Interviewer: The target is a DUF6673 family protein from Abiotrophia defectiva: MKAIKIKSTTMPINFEDDNGNIVLSFEFSKDDKSIKKLTEVQETMIKEVEAVLKTDKEPETLETAKKALEKAFDSLLGKGAFTKIYALNKSIFICMQYLVAVVDSIIEEITNERETQLMGKYTNLA

The starting binder is a nanobody: DVQLVESGGGLVQPGGSLRLSCAASESIIRYYFMAWYRQGPGEQRELVAVISSDGSTAYADSVKGRFTISRDNAKNMVYLLMSNLRPEDTAVYYCNRYMGEPWGQGTQVTVSS

Folding the sequences together gives this model.
């Protein structure tokens, strides 16, 4: 009887410079608790998109967006993640783009795994 | 490999309405933030509206109150209902995932008096 190999539950999240060198690396856990955090982060992200879309921004609005991004990144990637990511460009707008890219990458990874499992399950039940 | 096809554009008088449609080839789009962008003559492409996977929305100030983004995940569709149209809304409208690439051909909206 072959041993059951344990699947990795982590996904690397890498930030690369213009030359393709990894300058920051984080890991996202694909466990059920972390997936719930992803859903909560997406709800917060729409408020950040609203901040980007305003043509008449106040300075306090930008600080509120910075705090929201910090909460979102640190919830997904661990305490202190936003501080490191912000230091790359020191731009709230660019960090919003980074958050969207991170979330989309996680969704794509999780969706591919679930669809593969569902296809196998239903095929066997037929 | 998600393909997005925009439709529903046309010529309309100021104050008129149009509903744009975006058909996606794959159901994975239901998990994405989806967006409408537009590009006017001689202008850069700009974000117009965003809808999250759970249906929350955000709008550029220039269209807030006049445009409504919506989605029908069962049909892999995203819509933009445009009301009270103005000549400055004249543009090619594009559907994509928020901050996604590549771009489709778009659908032309012309608001002419």
């Amino acid at each position: 009887m072959k041993a059951i190999k344990i699947k990795s539950t982590t996904m690397p999240i890498n930030f690369e410079d213009d030359n393709g060198n990894i300058v920051l690396s984080f890991e996202f856990s694909k466990d059920d608790k972390s997936i719930k955090k992803l859903t909560e982060v997406q709800e917060t992200m729409i408020k950040e998109v609203e901040a980007v879309l305003k043509t008449d921004k106040e300075p306090e609005t930008l600080e509120t967006a910075k705090k929201a991004l910090e909460k979102a990144f640190d919830s997904l990637l661990g305490k202190g993640a936003f501080t490191k990511i912000y230091a790359l460009n020191k731009s709230i707008f660019i960090c919003m783009q980074y958050l969207v890219a991170v979330v989309d990458s996680i969704i794509e990874e999780i969706t591919n795994e679930r669809e593969t499992q569902l296809m196998g399950k239903y095929t066997n039940l037929a | 490999d998600v393909q997005l096809v925009e439709s529903g554009g046309g010529l309309v008088q100021p104050g008129g309405s149009l509903r744009l449609s975006c058909a996606a080839s794959e159901s994975i789009i239901r998990y994405y933030f989806m967006a409408w962008y537009r590009q006017g003559p001689g202008e850069q492409r700009e974000l117009v509206a965003v809808i999250s996977s759970d249906g929350s929305t955000a709008y550029a100030d220039s269209v807030k109150g006049r445009f409504t983004i919506s989605r029908d995940n069962a049909k892999n569709m995203v819509y933009l209902l445009m009301s009270n149209l103005r000549p400055e809304d004249t543009a090619v409208y594009y559907c994509n995932r928020y901050m996604g690439e590549p771009w489709g051909q778009g659908t032309q909206v012309t608001v002419s008096s």

How does it sit?

Designer: Against a mostly helical surface. Numbering each chain sequentially, CDR1's F33 lies on target Q42, M45 and I46, while I28, Y31 and Y32 reach the stretch from D104 to T111. CDR2 covers target I46, V49 and E50, with its D54 near the like-charged E43. CDR3's Y98 and M99 meet at target V100. All structures and binding changes here are computed predictions, not lab measurements.

Interviewer: How would you characterise the first round, S27K/S53D?

Designer: Predicted binding is impaired, and no reliable pose emerges. Binder S27 has no stable contact, whereas S53 hydrogen-bonds to target Q42. Aspartate may bring unwelcome charge near target E43, but the edits aren't separated.

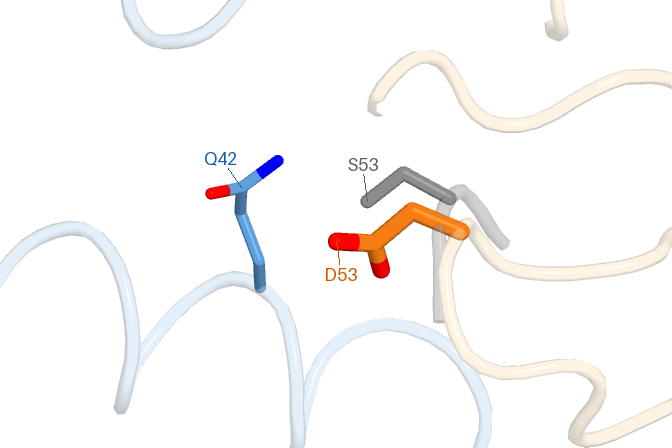
S53D beside target Q42, with the old side chain gray, the new one orange and target residues blue. The close-ups each come from a single predicted structure, whose polar contacts are dashed; only those that persist from model to model count as bonds in the text.

Interviewer: I'm deciding whether to order S52N. Better or worse than the reference, our best so far?

Designer: Neither; it's predicted to be about the same. Serine grazes target I46, and the longer asparagine also brushes Q42 and E43 without forming a hydrogen bond. We keep the starting design.

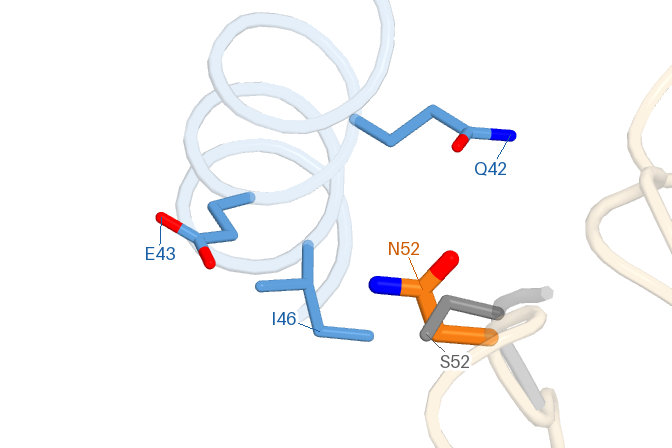
S52N with target Q42, E43 and I46.

Interviewer: Does Y32F/S53L raise, lower or preserve binding?

Designer: It lowers predicted binding sharply, leaving the pose uncertain. Both edits remove a hydroxyl: in the reference, binder Y32 hydrogen-bonds to target E108, and S53 to Q42. Either loss could matter.

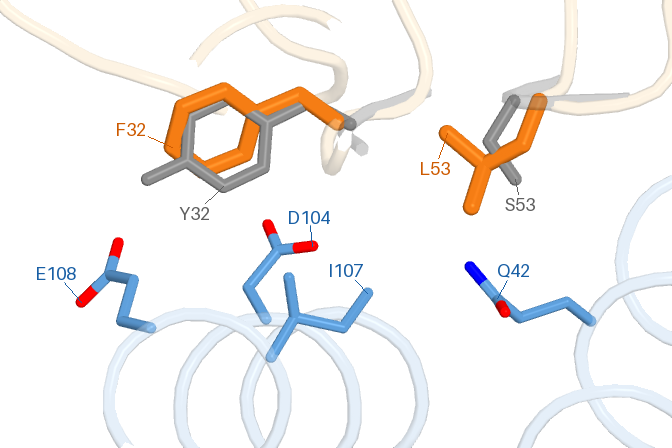
Y32F/S53L laid onto the earlier design's pose, with target Q42, D104, I107 and E108.

Interviewer: Does F33M/S53L make a better binder?

Designer: Yes, by prediction, and it becomes the reference. Flexible methionine retains phenylalanine's contacts with target Q42, M45 and I46. The new leucine packs against Q42 and hydrogen-bonds to it through the binder's backbone, so serine's hydroxyl looks dispensable. That casts suspicion on Y32F in the previous round, though neither edit here earns sole credit.

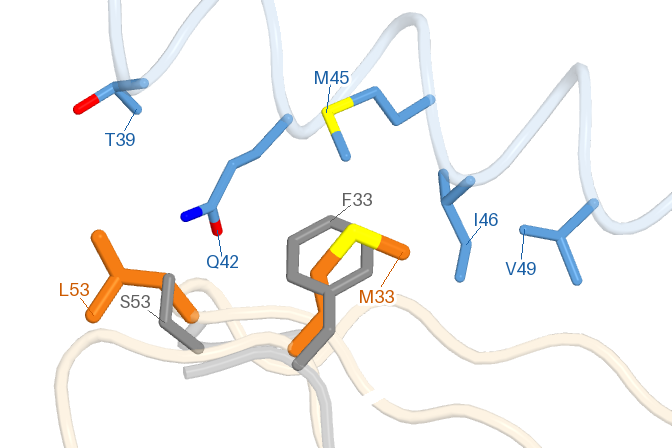
F33M/S53L with target T39, Q42, M45, I46 and V49.

Interviewer: Does Y31L/E101S give better affinity?

Designer: No, predicted affinity is about equal, so the reference stands. Leucine gives up tyrosine's hydrogen bond to target R114 but preserves the I107 packing and the backbone bond to Q42. Binder position 101 has no lasting contact either way.

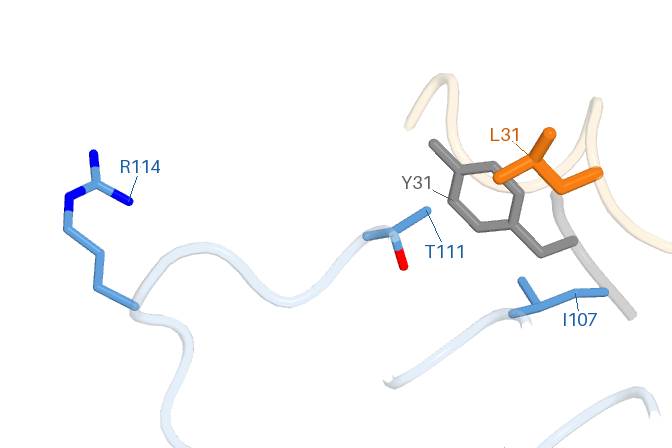
Y31L with target I107, T111 and R114.

Interviewer: Any binding penalty from T57S?

Designer: None; it's a large predicted bonus, and we carry it forward. Threonine skims target I46 and E50, serine only I46, which hardly explains the gain. Removing a methyl may let the loops settle: binder Y31 now packs against target I35, S52 against I46, and L53 against L38, while A58 leaves I46.

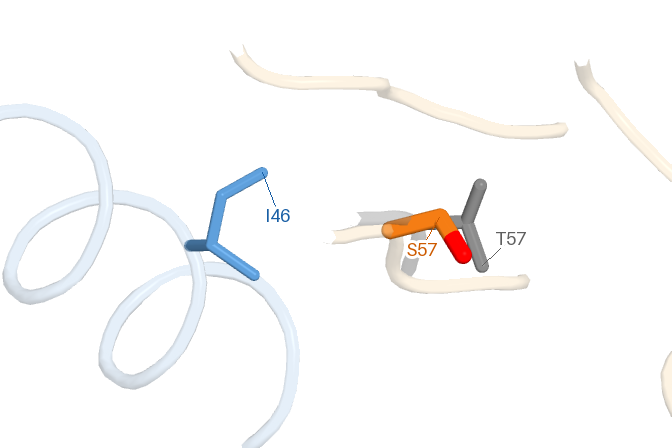
T57S beside target I46.

Interviewer: How would you characterise V50P/A58L?

Designer: Predicted binding is badly impaired, and the pose moves. Binder V50 rests on hydrophobic target I46 and V49; proline scarcely reaches I46 and may distort the strand. Leucine at 58 still meets target E50, as alanine does.

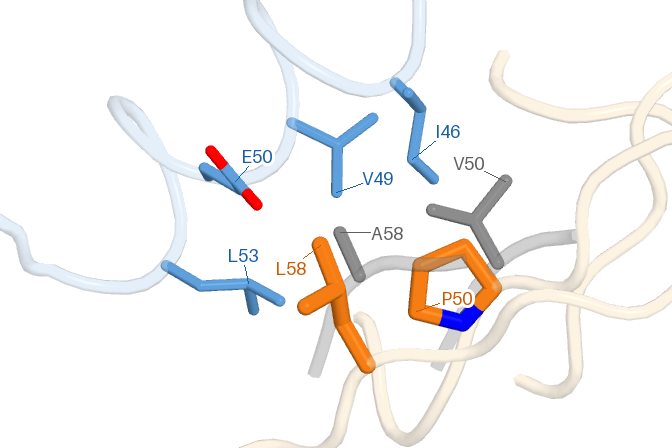
V50P/A58L with target I46, V49, E50 and L53.

Interviewer: Would A58V be a better or worse order than the reference?

Designer: Worse; predicted binding drops steeply. Valine adds target I46, V49 and L53 to alanine's E50 contact, yet binder Y31 loses I35 and Y32 loses its bond to E108. I infer that bulk at 58 disturbs CDR1's seating, which would also fit A58L.

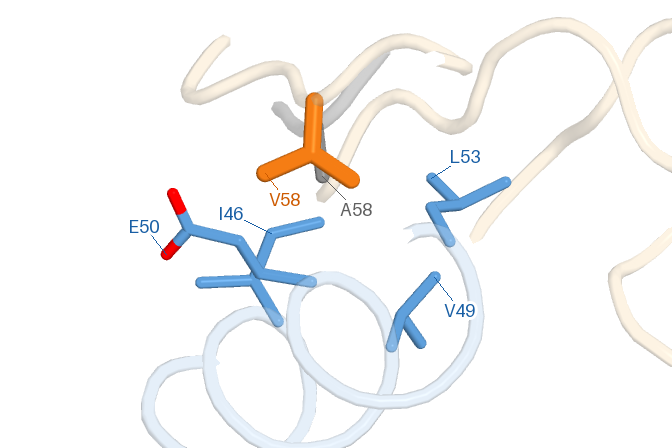
A58V with target I46, V49, E50 and L53.

Interviewer: Does Y32W/M33L raise, lower or preserve binding?

Designer: It lowers it greatly in the prediction. Tryptophan abandons tyrosine's target partners D104 and E108 for Q42, M45, V100 and V103, retaining I107. Leucine only grazes I46, and the pose shifts. The bigger ring may be intruding on space methionine fills in the reference.

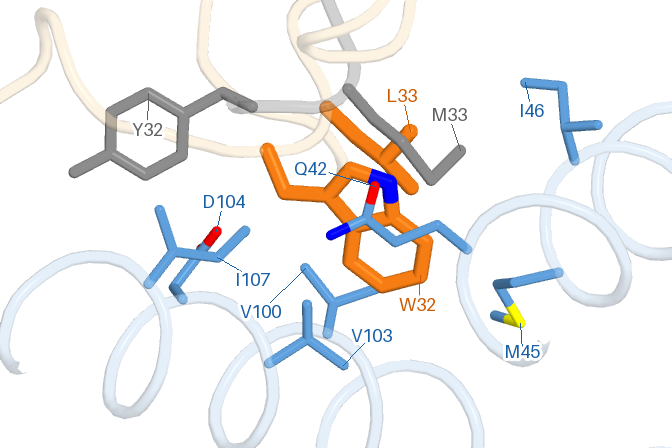
Y32W/M33L with target Q42, M45, I46, V100, V103, D104 and I107.

Interviewer: Does Y32R/S56L make a better binder?

Designer: No, a far worse one by prediction, with no dependable pose. Arginine might seem suited to acidic target D104 and E108, but it removes a ring that packs on D104 and I107. Leucine also enlarges a small residue lying against target I46, so the blame is unresolved.

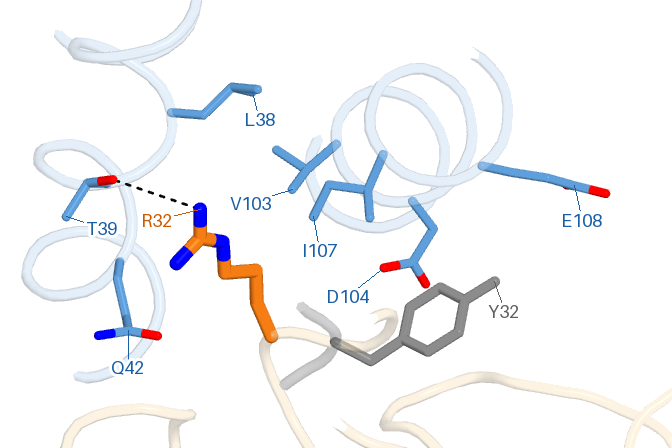
Y32R with target L38, T39, Q42, V103, D104, I107 and E108.

Interviewer: Does I28N/D54I give better affinity?

Designer: Yes, better predicted affinity, making this the reference. Asparagine surrenders isoleucine's contacts with target I107, E108 and T111, and binder Y32's bond to E108 goes too. But I54 packs on target T39 and E43 without aspartate's charge, while binder S52 and S56 gain hydrogen bonds to E43. Relieved repulsion is plausible, though not isolated.

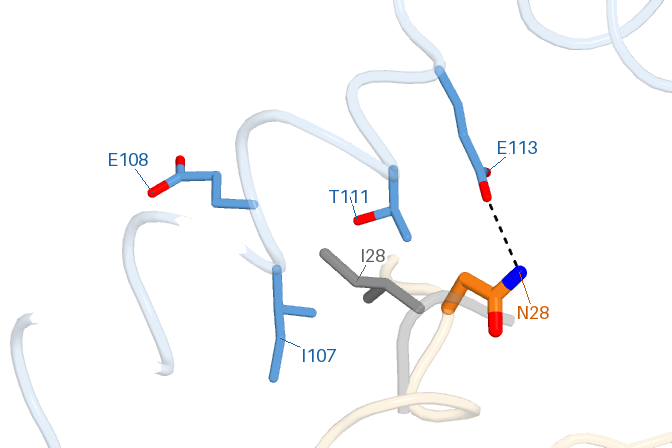
I28N with target I107, E108, T111 and E113.

Interviewer: Any binding penalty from Y31I/I54L?

Designer: Yes, a heavy predicted penalty. Position 31 keeps target I107 and Q42 but loses I35; position 54 keeps E43 but loses T39. Binder L53 also stops packing on Q42. Both replacements are hydrophobic, so shape seems to matter along that helix.

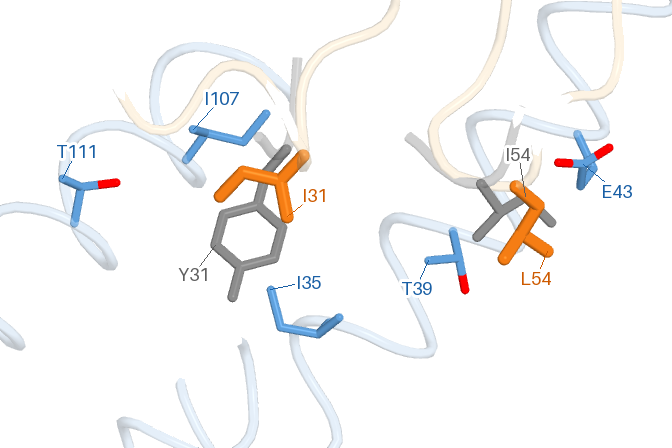
Y31I/I54L with target I35, T39, E43, I107 and T111.

Interviewer: How would you characterise N28R/M33N?

Designer: Severely impaired predicted binding. Arginine reaches target T111, where asparagine has no firm contact. N33 hydrogen-bonds to target Q42's backbone but loses methionine's M45 contact, and packing on I35 and T39 disappears too. A short polar side chain probably suits this greasy patch poorly, though arginine may contribute.

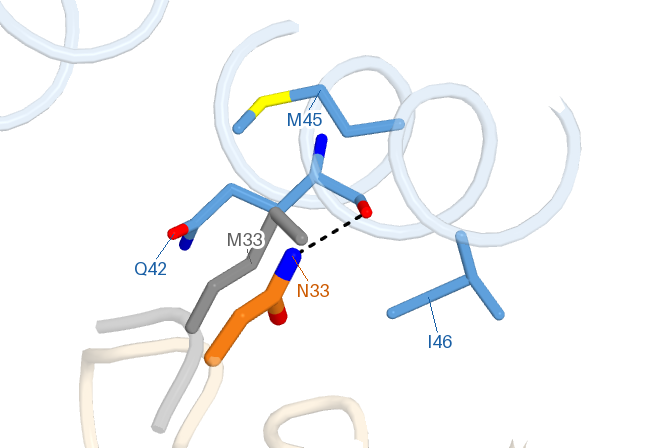
M33N with target Q42, M45 and I46.

Interviewer: If I order V50T/I51A, should I expect better or worse?

Designer: Worse; modelled binding falls a long way. Threonine resembles valine in shape but is polar, and holds target V49 while losing I46. Position 51 only skims I46 before and after, so shrinking it may instead weaken the nanobody's own core.

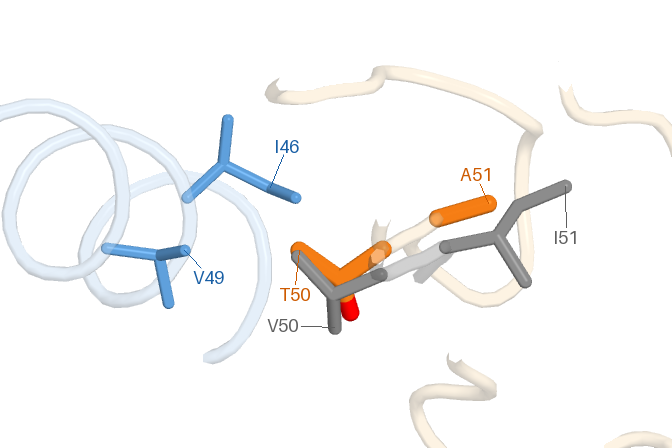
V50T/I51A with target I46 and V49.

Interviewer: Does S52L/S57K raise, lower or preserve binding?

Designer: It lowers predicted binding drastically, without a trustworthy pose. Leucine cannot reproduce binder S52's side-chain hydrogen bond to target E43. Lysine adds length and charge at 57, where trimming helped. Both may crowd target I46.

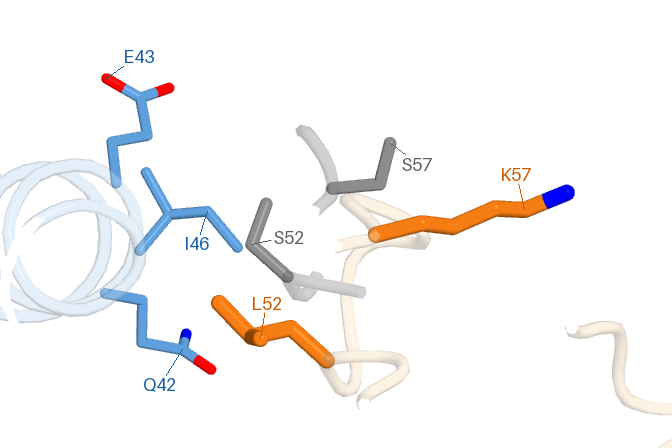
S52L/S57K with target Q42, E43 and I46.

Interviewer: Does Y31Q/Y98M make a better binder?

Designer: No, a much worse one in the model, and its placement is uncertain. Two rings go at once: binder Y31 covers target I35 and I107, and Y98 covers V49 and V100. Polar glutamine and slimmer methionine may cover those hydrophobic surfaces poorly.

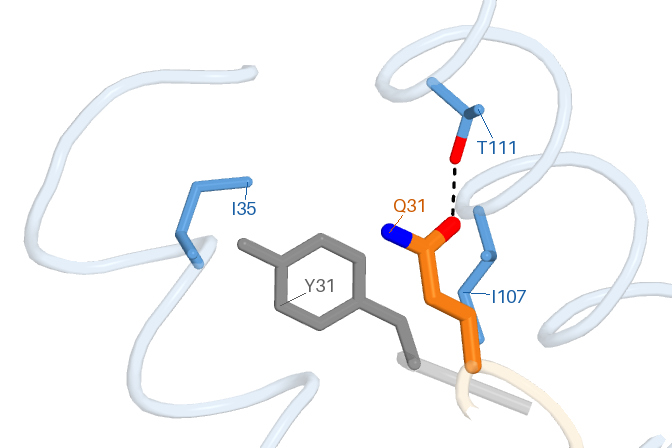
Y31Q with target I35, I107 and T111.

Interviewer: Does Y31L/I54V give better affinity?

Designer: No, about equal predicted affinity, so it isn't adopted. Leucine preserves tyrosine's packing on target I35 and I107 and the backbone bond to Q42. Valine drops E43 but holds T39. Compared with Y31I/I54L, this suggests that keeping I35 and T39 covered matters.

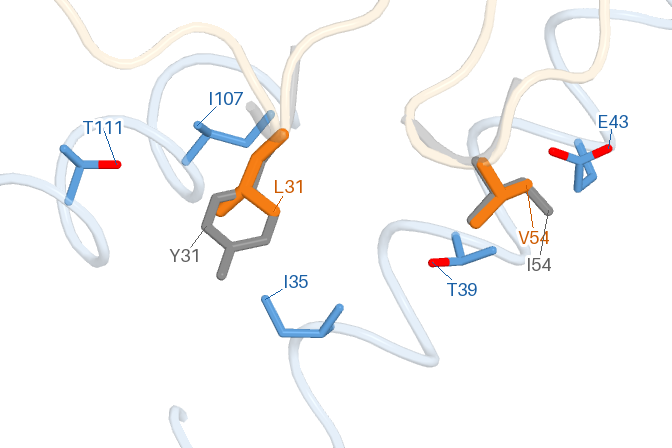
Y31L/I54V with target I35, T39, E43, I107 and T111.

Interviewer: Which design comes out best overall?

Designer: I28N/F33M/S53L/D54I/T57S, predicted to bind far better than the start, with a confidently modelled interface: DVQLVESGGGLVQPGGSLRLSCAASESNIRYYMMAWYRQGPGEQRELVAVISLIGSSAYADSVKGRFTISRDNAKNMVYLLMSNLRPEDTAVYYCNRYMGEPWGQGTQVTVSS

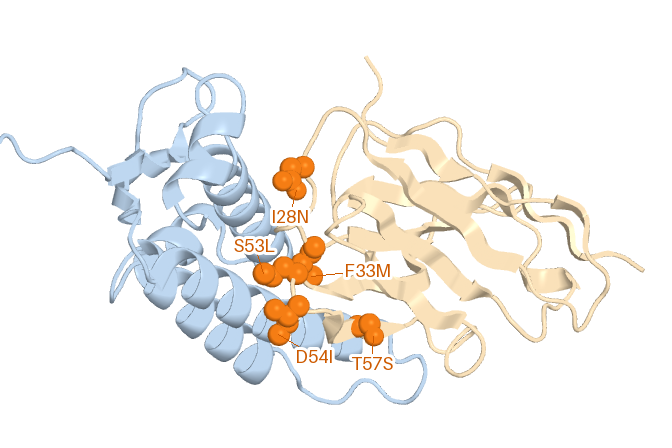
The whole final complex, with the target pale blue, the binder pale orange and side chains that differ from the start as orange spheres.

Interviewer: What does this target want from a binder?

Designer: The predictions favor hydrophobic coverage of its helices: binder tyrosine or leucine at 31 on target I35 and I107, tyrosine at 32 on D104 and I107, methionine at 33 on M45 and I46, and valine at 50 on I46 and V49. Binder Y98 and M99 complete the patch around target V100.

Near target T39, Q42 and E43, they favor leucine at binder 53, isoleucine or valine at 54, and serines at 52 and 56 to hydrogen-bond with E43. Binder R97 and K64 form salt bridges with target D104 and E50, and D61 hydrogen-bonds to T55, though no edit probes those.

Keep binder 57 and 58 small, the two preferences backed by single edits. The paired edits more tentatively argue against acidic residues near target E43, polar ones at binder 31, 33 or 50, and replacing Y32. Extra contact at one position is a poor trade when it appears to loosen the rest of the interface.